# Substitutions in a Nanobody Directed at a Cytophagales Globin

The surface covered by the binder was mostly helical, with a short stretch of loop, and mixed nonpolar side chains with polar and charged ones. It belonged to a globin domain-containing protein from Cytophagales, and the binder was a 115-residue nanobody.

Target sequence: MNSQEIELVRNSWANVLLHRDEAGNIFYKTLFGLSPEVRDLFKTDLKTQNQKLMSSITLIVTKLNKLDNIQQEVHFLAKRHLNYQVKPEYFDAFGQAFITMLATTFEKFDQWTPAMENAWLKVYRLVSEAMIEALD

Starting nanobody: QVQLVESGGALVQPGGSLRLSCAASGFTSIPINVRWYRQAPGKEREWVAGMIVGNGITSYEDSVKGRFTISRDDARNTVYLQMNSLKPEDTAVYYCNVFSLRDYWGQGTQVTVSS

In silico complex, binder last:
């Protein structure tokens, strides 16, 4: 990712955090609509799960300028937070829900752009590849 | 398991219209982040239009705004790209894509705008 893409991700993420409860509602509603079976993976209440989600993404976003090393950091994050019931195919639903959360959040402000979507797709694909490797 | 099949590409005169289709199979539920890309000869693949199914959010690359419209038929699990006022610079292979871990790309459909 180049510096312009990193800036787009960081600036857009800062705005999502201003609306974290709404963003979380969009994410989990979308995810459970796509894959009802993943609901059982979330044993704690969704408010607690959203706090963990937002914190994990924030950590990733702060590390974007070290992309060569981000795969190792994501691997450690995955080992501490994923359980063995998470299957690689669930990451398709996670990704669709995540992009839906971002796009819906920014459409309210007429600020969802192709450049922003492309940058977040690069982040999600990098992170999801590392998390799937950690599930082995 | 997941397959995306593009169709509807043709040779058309400038100012003409085409409707491209992207039929999705192998999904248990509706793909909700659907995009169209295009690749002109000797150029990199570029994003054209995107749709988030369910809330109706659509987005377009600047050069196609007002000319192209992305839409969806829920019953057929098919996404369309309506292309109006076509220009020679729209000549490309058009691909549909569903956001996923893997890049699901079909073979593409050739659109040629020639005078």
């Amino acid at each position: 990712m180049n510096s312009q893409e990193i800036e787009l991700v960081r600036n857009s993420w800062a705005n999502v955090l201003l609306h974290r409860d709404e963003a979380g509602n969009i994410f989990y509603k979308t995810l459970f609509g796509l894959s009802p079976e993943v609901r059982d993976l979330f044993k704690t209440d969704l408010k607690t799960q959203n706090q963990k989600l937002m914190s994990s993404i924030t950590l990733i976003v702060t590390k974007l300028n070290k992309l060569d090393n981000i795969q190792q950091e994501v691997h450690f994050l995955a080992k501490r937070h994923l359980n063995y019931q998470v299957k690689p195919e669930y990451f398709d639903a996670f990704g669709q829900a995540f992009i839906t959360m971002l796009a819906t959040t920014f459409e309210k402000f007429d600020q969802w752009t192709p450049a922003m979507e492309n940058a977040w797709l690069k982040v999600y694909r990098l992170v999801s590849e590392a998390m799937i490797e950690a599930l082995d | 398991q997941v397959q995306l099949v593009e169709s509807g590409g043709a040779l058309v005169q400038p100012g003409g219209s085409l409707r491209l289709s992207c039929a999705a199979s192998g999904f248990t539920s509706i793909p909700i982040n659907v995009r169209w890309y295009r690749q002109a000869p000797g150029k990199e693949r570029e994003w054209v239009a995107g749709m988030i199914v369910g809330n109706g959010i659509t987005s377009y690359e600047d050069s196609v705004k007002g000319r192209f419209t992305i839409s969806r038929d829920d019953a057929r699990n098919t996404v369309y790209l309506q292309m109006n006022s076509l220009k020679p610079e729209d000549t490309a292979v058009y691909y549909c894509n569903v956001f996923s871990l893997r890049d699901y790309w079909g073979q593409g459909t050739q659109v040629t705008v020639s005078s």

Every structure and every verdict on binding here came from prediction, not measurement. Residues are numbered sequentially along each chain, without an antibody numbering scheme. Substitutions always refer to the binder, whose three binding loops are CDR1, CDR2 and CDR3. Each mutant was made from, and compared with, the best design so far, called the parent sequence.

## 1. p.Asn33Thr + p.Arg35Ala + p.Phe99Thr

In CDR1, Asn33 hydrogen-bonded to target Gln96, and Arg35 lay near the like-charged target Arg125. Phe99 in CDR3 rested against target Gly95, Gln96, Ile99, Leu121 and Tyr124. This mutant was predicted to bind less avidly than the parent sequence. It gave no reliable pose. Losing the broad aromatic contact was a plausible cause, although the three changes were not separated.

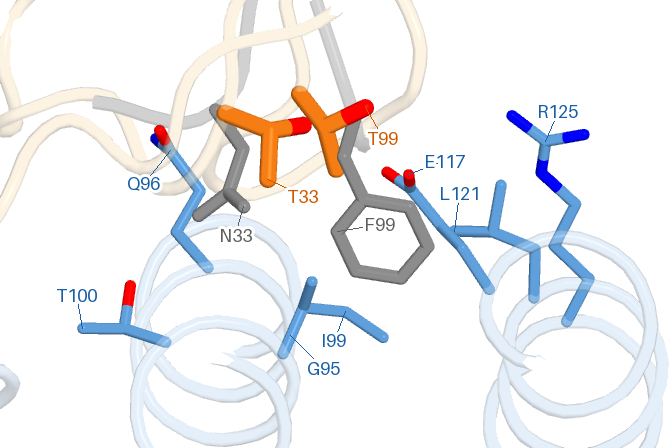
p.Phe99Thr and p.Asn33Thr laid onto the earlier pose near target Gln96, Ile99 and Leu121, with old side chains gray, new ones orange and target residues blue. Only one of the repeated predictions is pictured each time, with dashes for its possible hydrogen bonds; only those that persist from model to model count as bonds in the text.

## 2. p.Ile30Arg + p.Ile52Val

Ile30 in CDR1 grazed target Leu34, while Ile52 in CDR2 lay against target Thr100 and Ala103. With these substitutions, predicted engagement was greatly enhanced, and the mutant became the parent sequence. Arg30 formed a salt bridge with target Asp92 and hydrogen bonds to target Ser35 and the Leu34 backbone. Val52 settled against target Ile99, Ala103 and Trp112. Either the new polar network or the fit of the smaller valine could have been responsible.

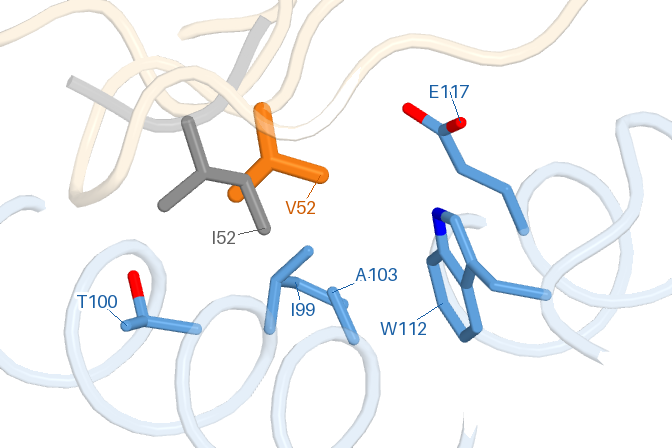
p.Ile52Val beside target Ile99, Thr100, Ala103 and Trp112.

## 3. p.Asn55Val

Asn55 in CDR2 touched target Thr100 and hydrogen-bonded to target Thr104. The valine mutant was a weaker predicted hit than the parent sequence. Val55 scarcely reached either threonine, and the pose shifted. Valine has no side-chain group for hydrogen bonding, so the amide had probably helped to position the loop.

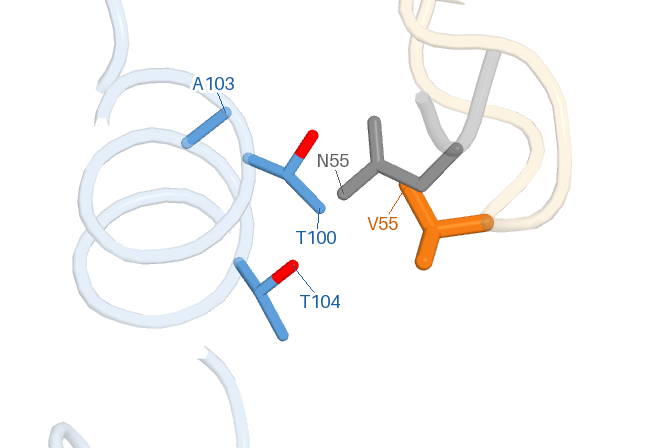
p.Asn55Val beside target Thr100, Ala103 and Thr104.

## 4. p.Asn33Ser + p.Leu101Arg

Asn33 now hydrogen-bonded to target Glu117 and touched target Leu121, while Leu101 in CDR3 lay against target Phe91 and Asp92. With both substitutions in place, the binder roughly matched the parent sequence in the model and did not replace it. Ser33 kept the bond to Glu117. Arg101 formed a salt bridge with Asp92 and a hydrogen bond to the target Pro88 backbone. These polar gains may have merely offset the packing lost at Leu121 and Phe91.

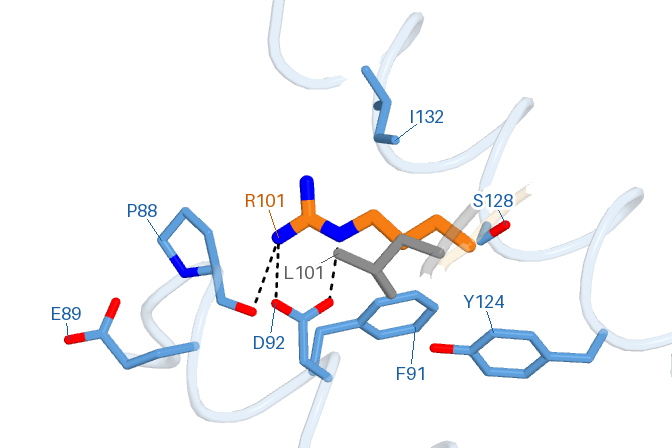
p.Leu101Arg beside target Pro88, Phe91, Asp92 and Ile132.

## 5. p.Arg30Lys + p.Asn33Gln + p.Val52Ala

Arg30 engaged target Leu34, Ser35 and Asp92, Asn33 bonded to target Glu117, and Val52 met target Ile99, Ala103 and Trp112. In the prediction, this mutant appeared to fall far short of the parent sequence. No dependable pose emerged. The changes looked conservative, but lysine offers fewer hydrogen bonds than arginine, glutamine is longer than asparagine, and alanine fills less space than valine. Any of these could have mattered.

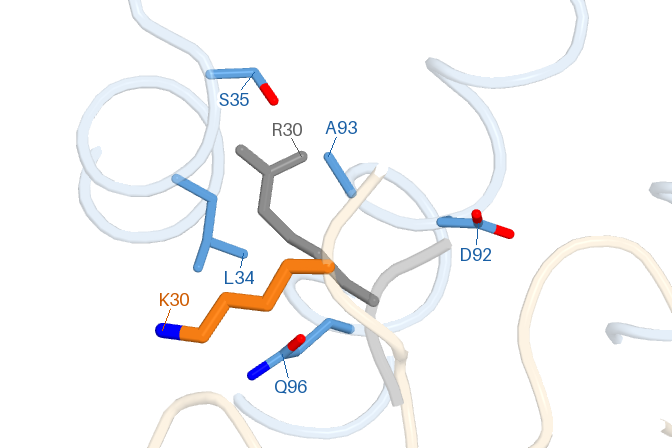
p.Arg30Lys beside target Leu34, Ser35 and Asp92.

## 6. p.Asn33Ser + p.Gly54Leu + p.Leu101Arg

Gly54 in CDR2 only brushed target Gln96 and Thr100. Asn33 still contacted target Glu117 and Leu121, and Leu101 target Phe91 and Asp92. The variant showed improved predicted binding and became the parent sequence. Ser33 and Arg101 behaved as in mutant 4, while Leu54 packed against target Leu34. Because p.Gly54Leu alone distinguished the two mutants, it accounted for the gain, probably by covering a nonpolar side chain that glycine could not reach.

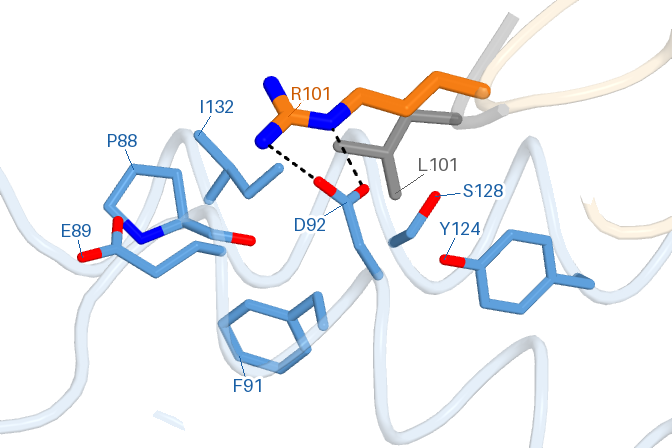
p.Leu101Arg beside target Pro88, Asp92, Tyr124 and Ile132.

## 7. p.Arg30Ser + p.Arg102Leu + p.Asp103Arg

Arg30 now rested on target Gln96. In CDR3, Arg102 skimmed target Arg125, with which Asp103 formed a salt bridge. This mutant was expected to bind far less avidly than the parent sequence. Ser30 made a backbone hydrogen bond to Gln96, Leu102 remained peripheral, and Arg103 bonded to target Asn118. Reversing the charge at position 103 removed the salt bridge and likely contributed, though it was not tested alone.

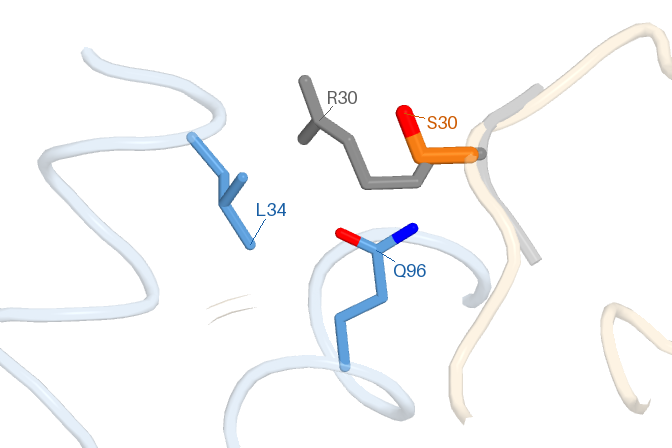
p.Arg30Ser beside target Leu34 and Gln96.

## 8. p.Leu54Pro

Leu54 lay against target Leu34. When the binder took on proline, its modelled engagement was impaired relative to the parent sequence. Pro54 touched target Gln96 instead, and new contacts from binder Arg30 did not compensate. Like glycine, proline apparently lacked the reach to cover Leu34, and its ring may also have constrained the loop.

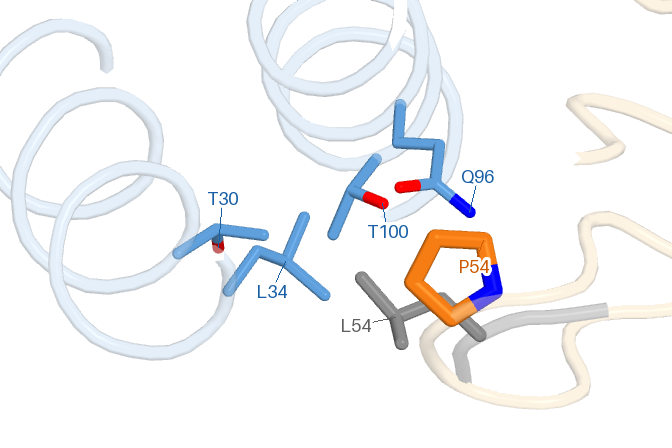
p.Leu54Pro beside target Leu34, Gln96 and Thr100.

## 9. p.Ile32Glu

Ile32 in CDR1 nestled among target Gly95, Gln96, Ile99 and Tyr124. The glutamate mutant was a much weaker predicted hit than the parent sequence. It could not be placed on the target with confidence. Burying a carboxylate on this largely nonpolar patch would strip away its water without supplying a positive partner.

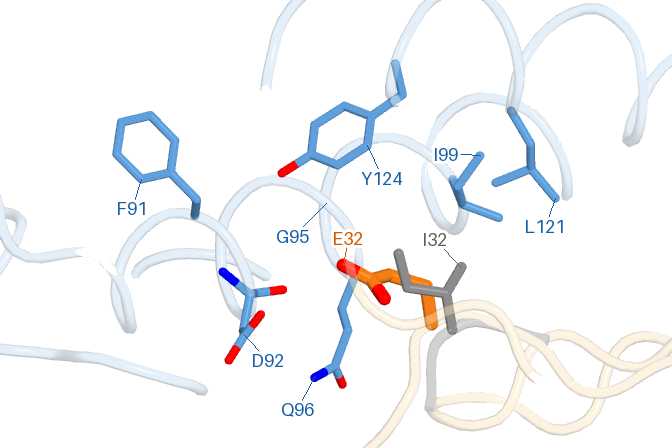
p.Ile32Glu beside target Gly95, Gln96, Ile99 and Tyr124.

## 10. p.Arg35Phe + p.Leu54Val + p.Ser100Arg

Arg35 lightly touched target Glu117, Asn118 and Leu121, Leu54 covered target Leu34, and Ser100 in CDR3 grazed target Tyr124. With these substitutions in place, the binder greatly underperformed the parent sequence in the model. No credible pose was found. Bulkier residues at positions 35 and 100 may have crowded the interface, or valine may have been too short at 54.

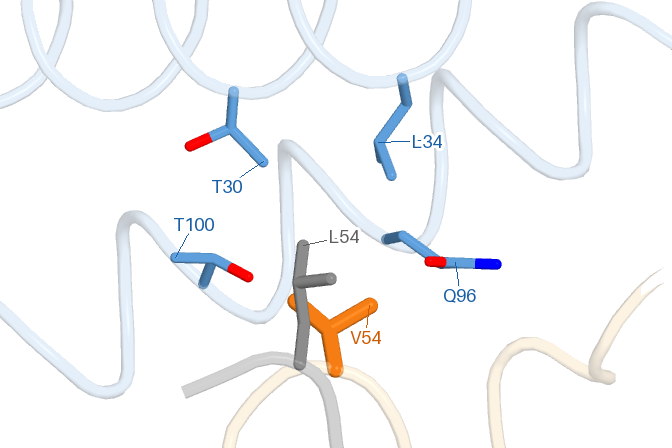
p.Leu54Val beside target Thr30, Leu34 and Gln96.

## 11. p.Ser29Arg + p.Asn55Tyr + p.Arg102Leu

Ser29 in CDR1 and Arg102 made only glancing contact with target Asp92 and Arg125, respectively, while Asn55 hydrogen-bonded to target Thr104. Computationally, the mutant appeared far inferior to the parent sequence. Arg29 gained a salt bridge with Asp92, and Leu102 stayed marginal. Tyr55 touched target Thr100 but lacked the Thr104 bond. That loss echoed mutant 3 and may have contributed, and the added salt bridge did not rescue the combination.

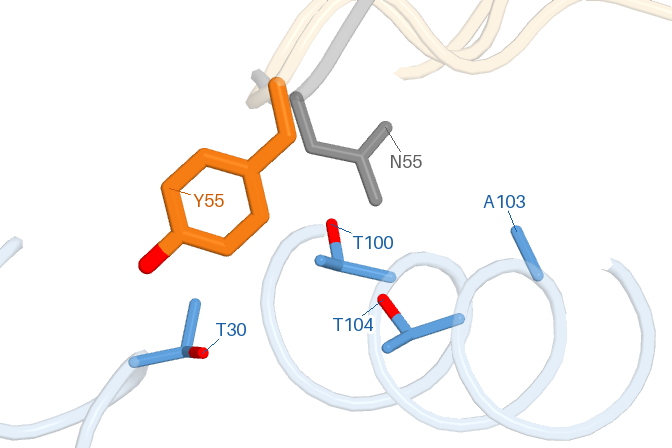
p.Asn55Tyr beside target Thr100, Ala103 and Thr104.

## 12. p.Ser33Lys

Ser33 hydrogen-bonded to target Glu117. The lysine variant showed sharply reduced predicted binding compared with the parent sequence. It yielded no trustworthy pose. Although lysine complements glutamate in charge, its long side chain probably did not fit a space that had accommodated serine and asparagine.

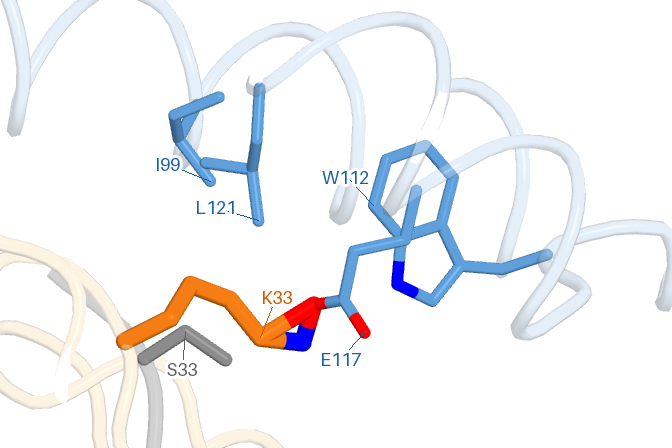
p.Ser33Lys beside target Ile99, Trp112, Glu117 and Leu121.

## 13. p.Val52Phe + p.Ser59Ala

Val52 packed against target Ile99 and Trp112, and Ser59 in CDR2 against target Thr113 and Pro114. This mutant was predicted to bind much less avidly than the parent sequence. Its pose was unresolved. A phenyl ring may have overfilled the space at position 52, although the loss of the serine hydroxyl could not be excluded as a cause.

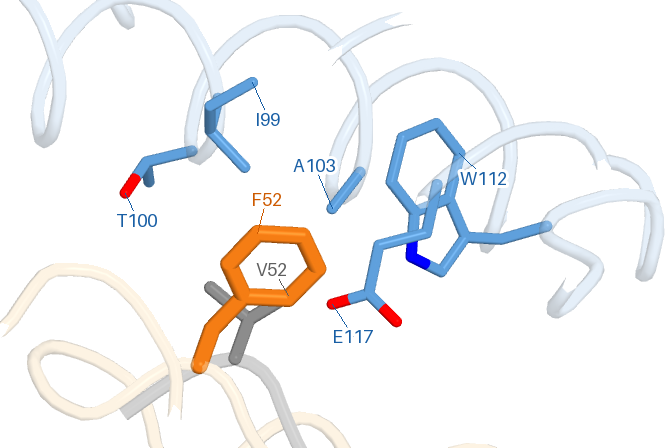
p.Val52Phe beside target Ile99, Ala103 and Trp112.

## 14. p.Ser59Gln

Ser59 touched target Thr113 and Pro114 without hydrogen-bonding to either. When the binder took on glutamine, its predicted engagement was enhanced, and the mutant became the parent sequence. Gln59 lay along target Trp112 and Thr113 and bonded to the Thr113 backbone. The longer side chain evidently brought an amide within reach of this loop, where backbone groups are often more available than in a helix.

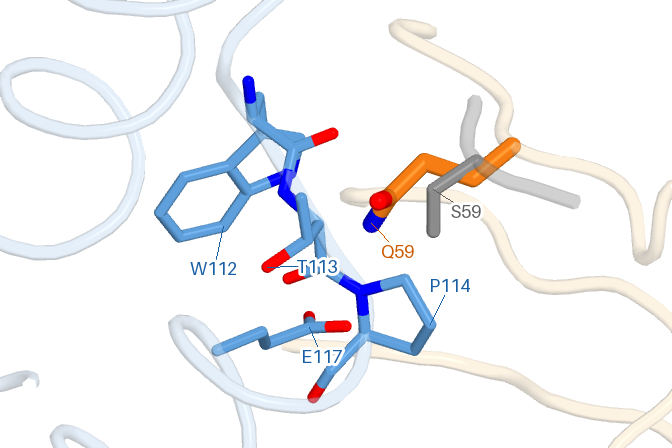
p.Ser59Gln beside target Trp112, Thr113 and Pro114.

## 15. p.Arg30Ile + p.Gln59Ser + p.Arg101Leu

Arg30 hydrogen-bonded to target Gln96, Gln59 bonded to the target Thr113 backbone, and Arg101 paired with target Asp92. This return to three starting residues was a far weaker predicted hit than the parent sequence. Ile30 made a backbone bond to Gln96, but Ser59 lost the Thr113 bond and Leu101 traded the salt bridge for packing. Undoing the gain at position 59 probably explained part of the decline, while the share of each arginine remained unknown.

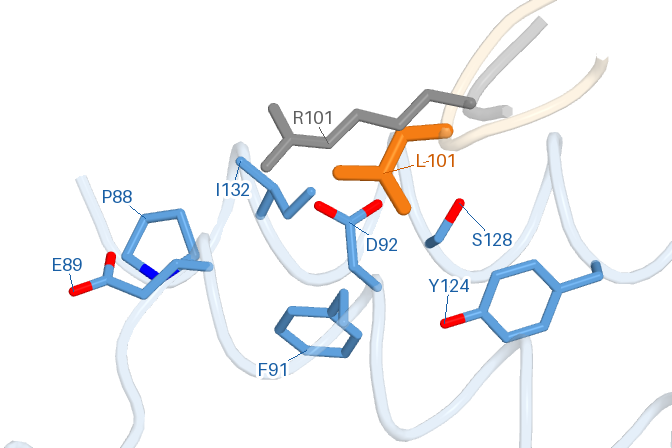
p.Arg101Leu beside target Phe91, Asp92 and Tyr124.

## 16. p.Ile32Tyr + p.Ile57Tyr + p.Arg102Gln

Ile32 occupied the patch around target Ile99 and Tyr124, Ile57 in CDR2 lay on target Ala103 and Glu107, and Arg102 touched target Arg125. With these substitutions in place, the modelled binder fell well below the parent sequence. Tyr32 met target Leu121 instead of Tyr124, Tyr57 bonded to target Asp110, and Gln102 made a backbone bond to Arg125. However, binder Val52 lost packing and binder Gln59 its hydrogen bond, suggesting that the larger rings had displaced their neighbours.

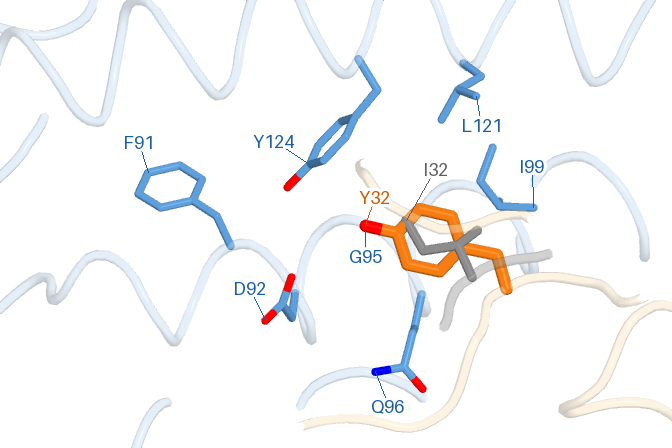
p.Ile32Tyr beside target Gly95, Ile99, Leu121 and Tyr124.

## 17. p.Arg35Ser + p.Ile57Asn + p.Phe99Gly

Arg35 hydrogen-bonded to target Asn118, Ile57 rested on target Ala103 and Glu107, and Phe99 covered target Leu121 and Tyr124. By prediction, the mutant appeared to underperform the parent sequence severely. No convincing pose was obtained. Removing two hydrophobic side chains and a hydrogen-bond partner together probably left too little to hold the interface.

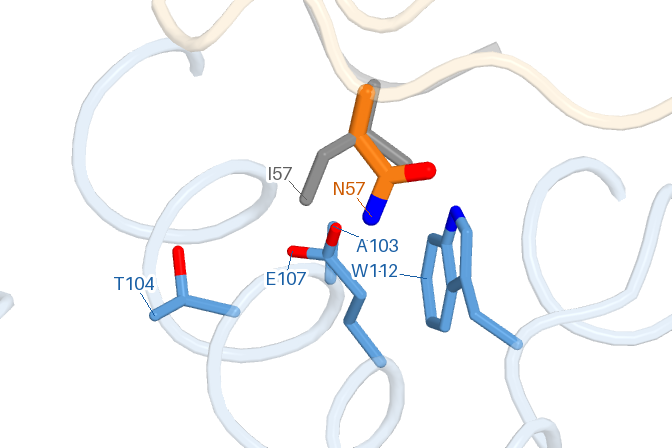
p.Ile57Asn beside target Ala103, Thr104 and Glu107.

## 18. p.Val52Lys

Val52 sat against target Ile99, Ala103 and Trp112. The lysine variant showed greatly reduced predicted binding relative to the parent sequence. It too lacked a reliable pose. A long, charged side chain was presumably ill suited to this confined nonpolar site.

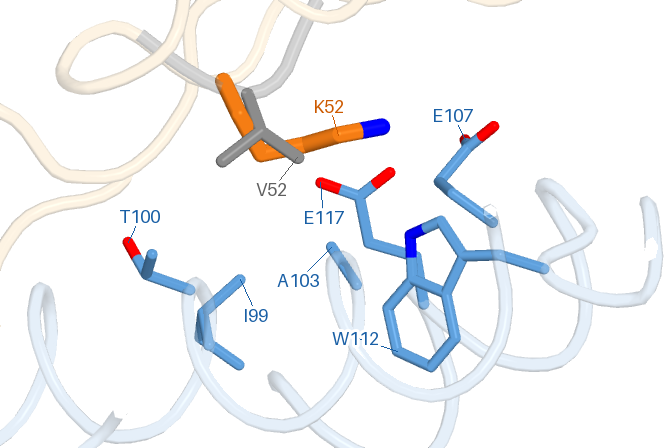
p.Val52Lys beside target Ile99, Ala103, Trp112 and Glu117.

## The resulting design and what the target favored

The best design was mutant 14, carrying p.Ile30Arg + p.Asn33Ser + p.Ile52Val + p.Gly54Leu + p.Ser59Gln + p.Leu101Arg. Its interface was modelled with confidence, and its predicted binding far exceeded that of the starting nanobody.

Final sequence: QVQLVESGGALVQPGGSLRLSCAASGFTSRPISVRWYRQAPGKEREWVAGMVVLNGITQYEDSVKGRFTISRDDARNTVYLQMNSLKPEDTAVYYCNVFSRRDYWGQGTQVTVSS

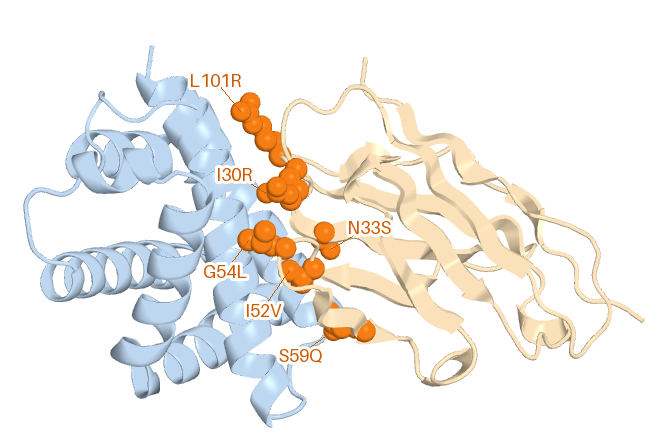
The final complex, with the target pale blue, the binder pale orange and side chains that differ from the start as orange spheres.

The predictions favored a closely fitted hydrophobic centre. Binder Ile32 and Val52 supplied compact aliphatic side chains around target Ile99, and Leu54 reached target Leu34. Binder Ile57 covered target Ala103 and Phe99 covered target Leu121 and Tyr124, although neither was varied alone.

Around this centre, the predictions favored polar groups of the right length: a small residue at binder position 33 for target Glu117, asparagine at 55 for target Thr104, and glutamine at 59 for the target Thr113 backbone. Binder Arg30 and Arg101 finally engaged target Gln96 and Asp92, respectively, but neither had a separately established benefit.

The predictions most clearly disfavored glutamate at binder position 32, lysine at 33 or 52, proline at 54 and valine at 55. With less certainty, they argued against aromatic rings at 32, 52 or 57, shrinking Phe99, and reversing the charge at 103. Added salt bridges and hydrogen bonds did not rescue mutants that gave up existing contacts.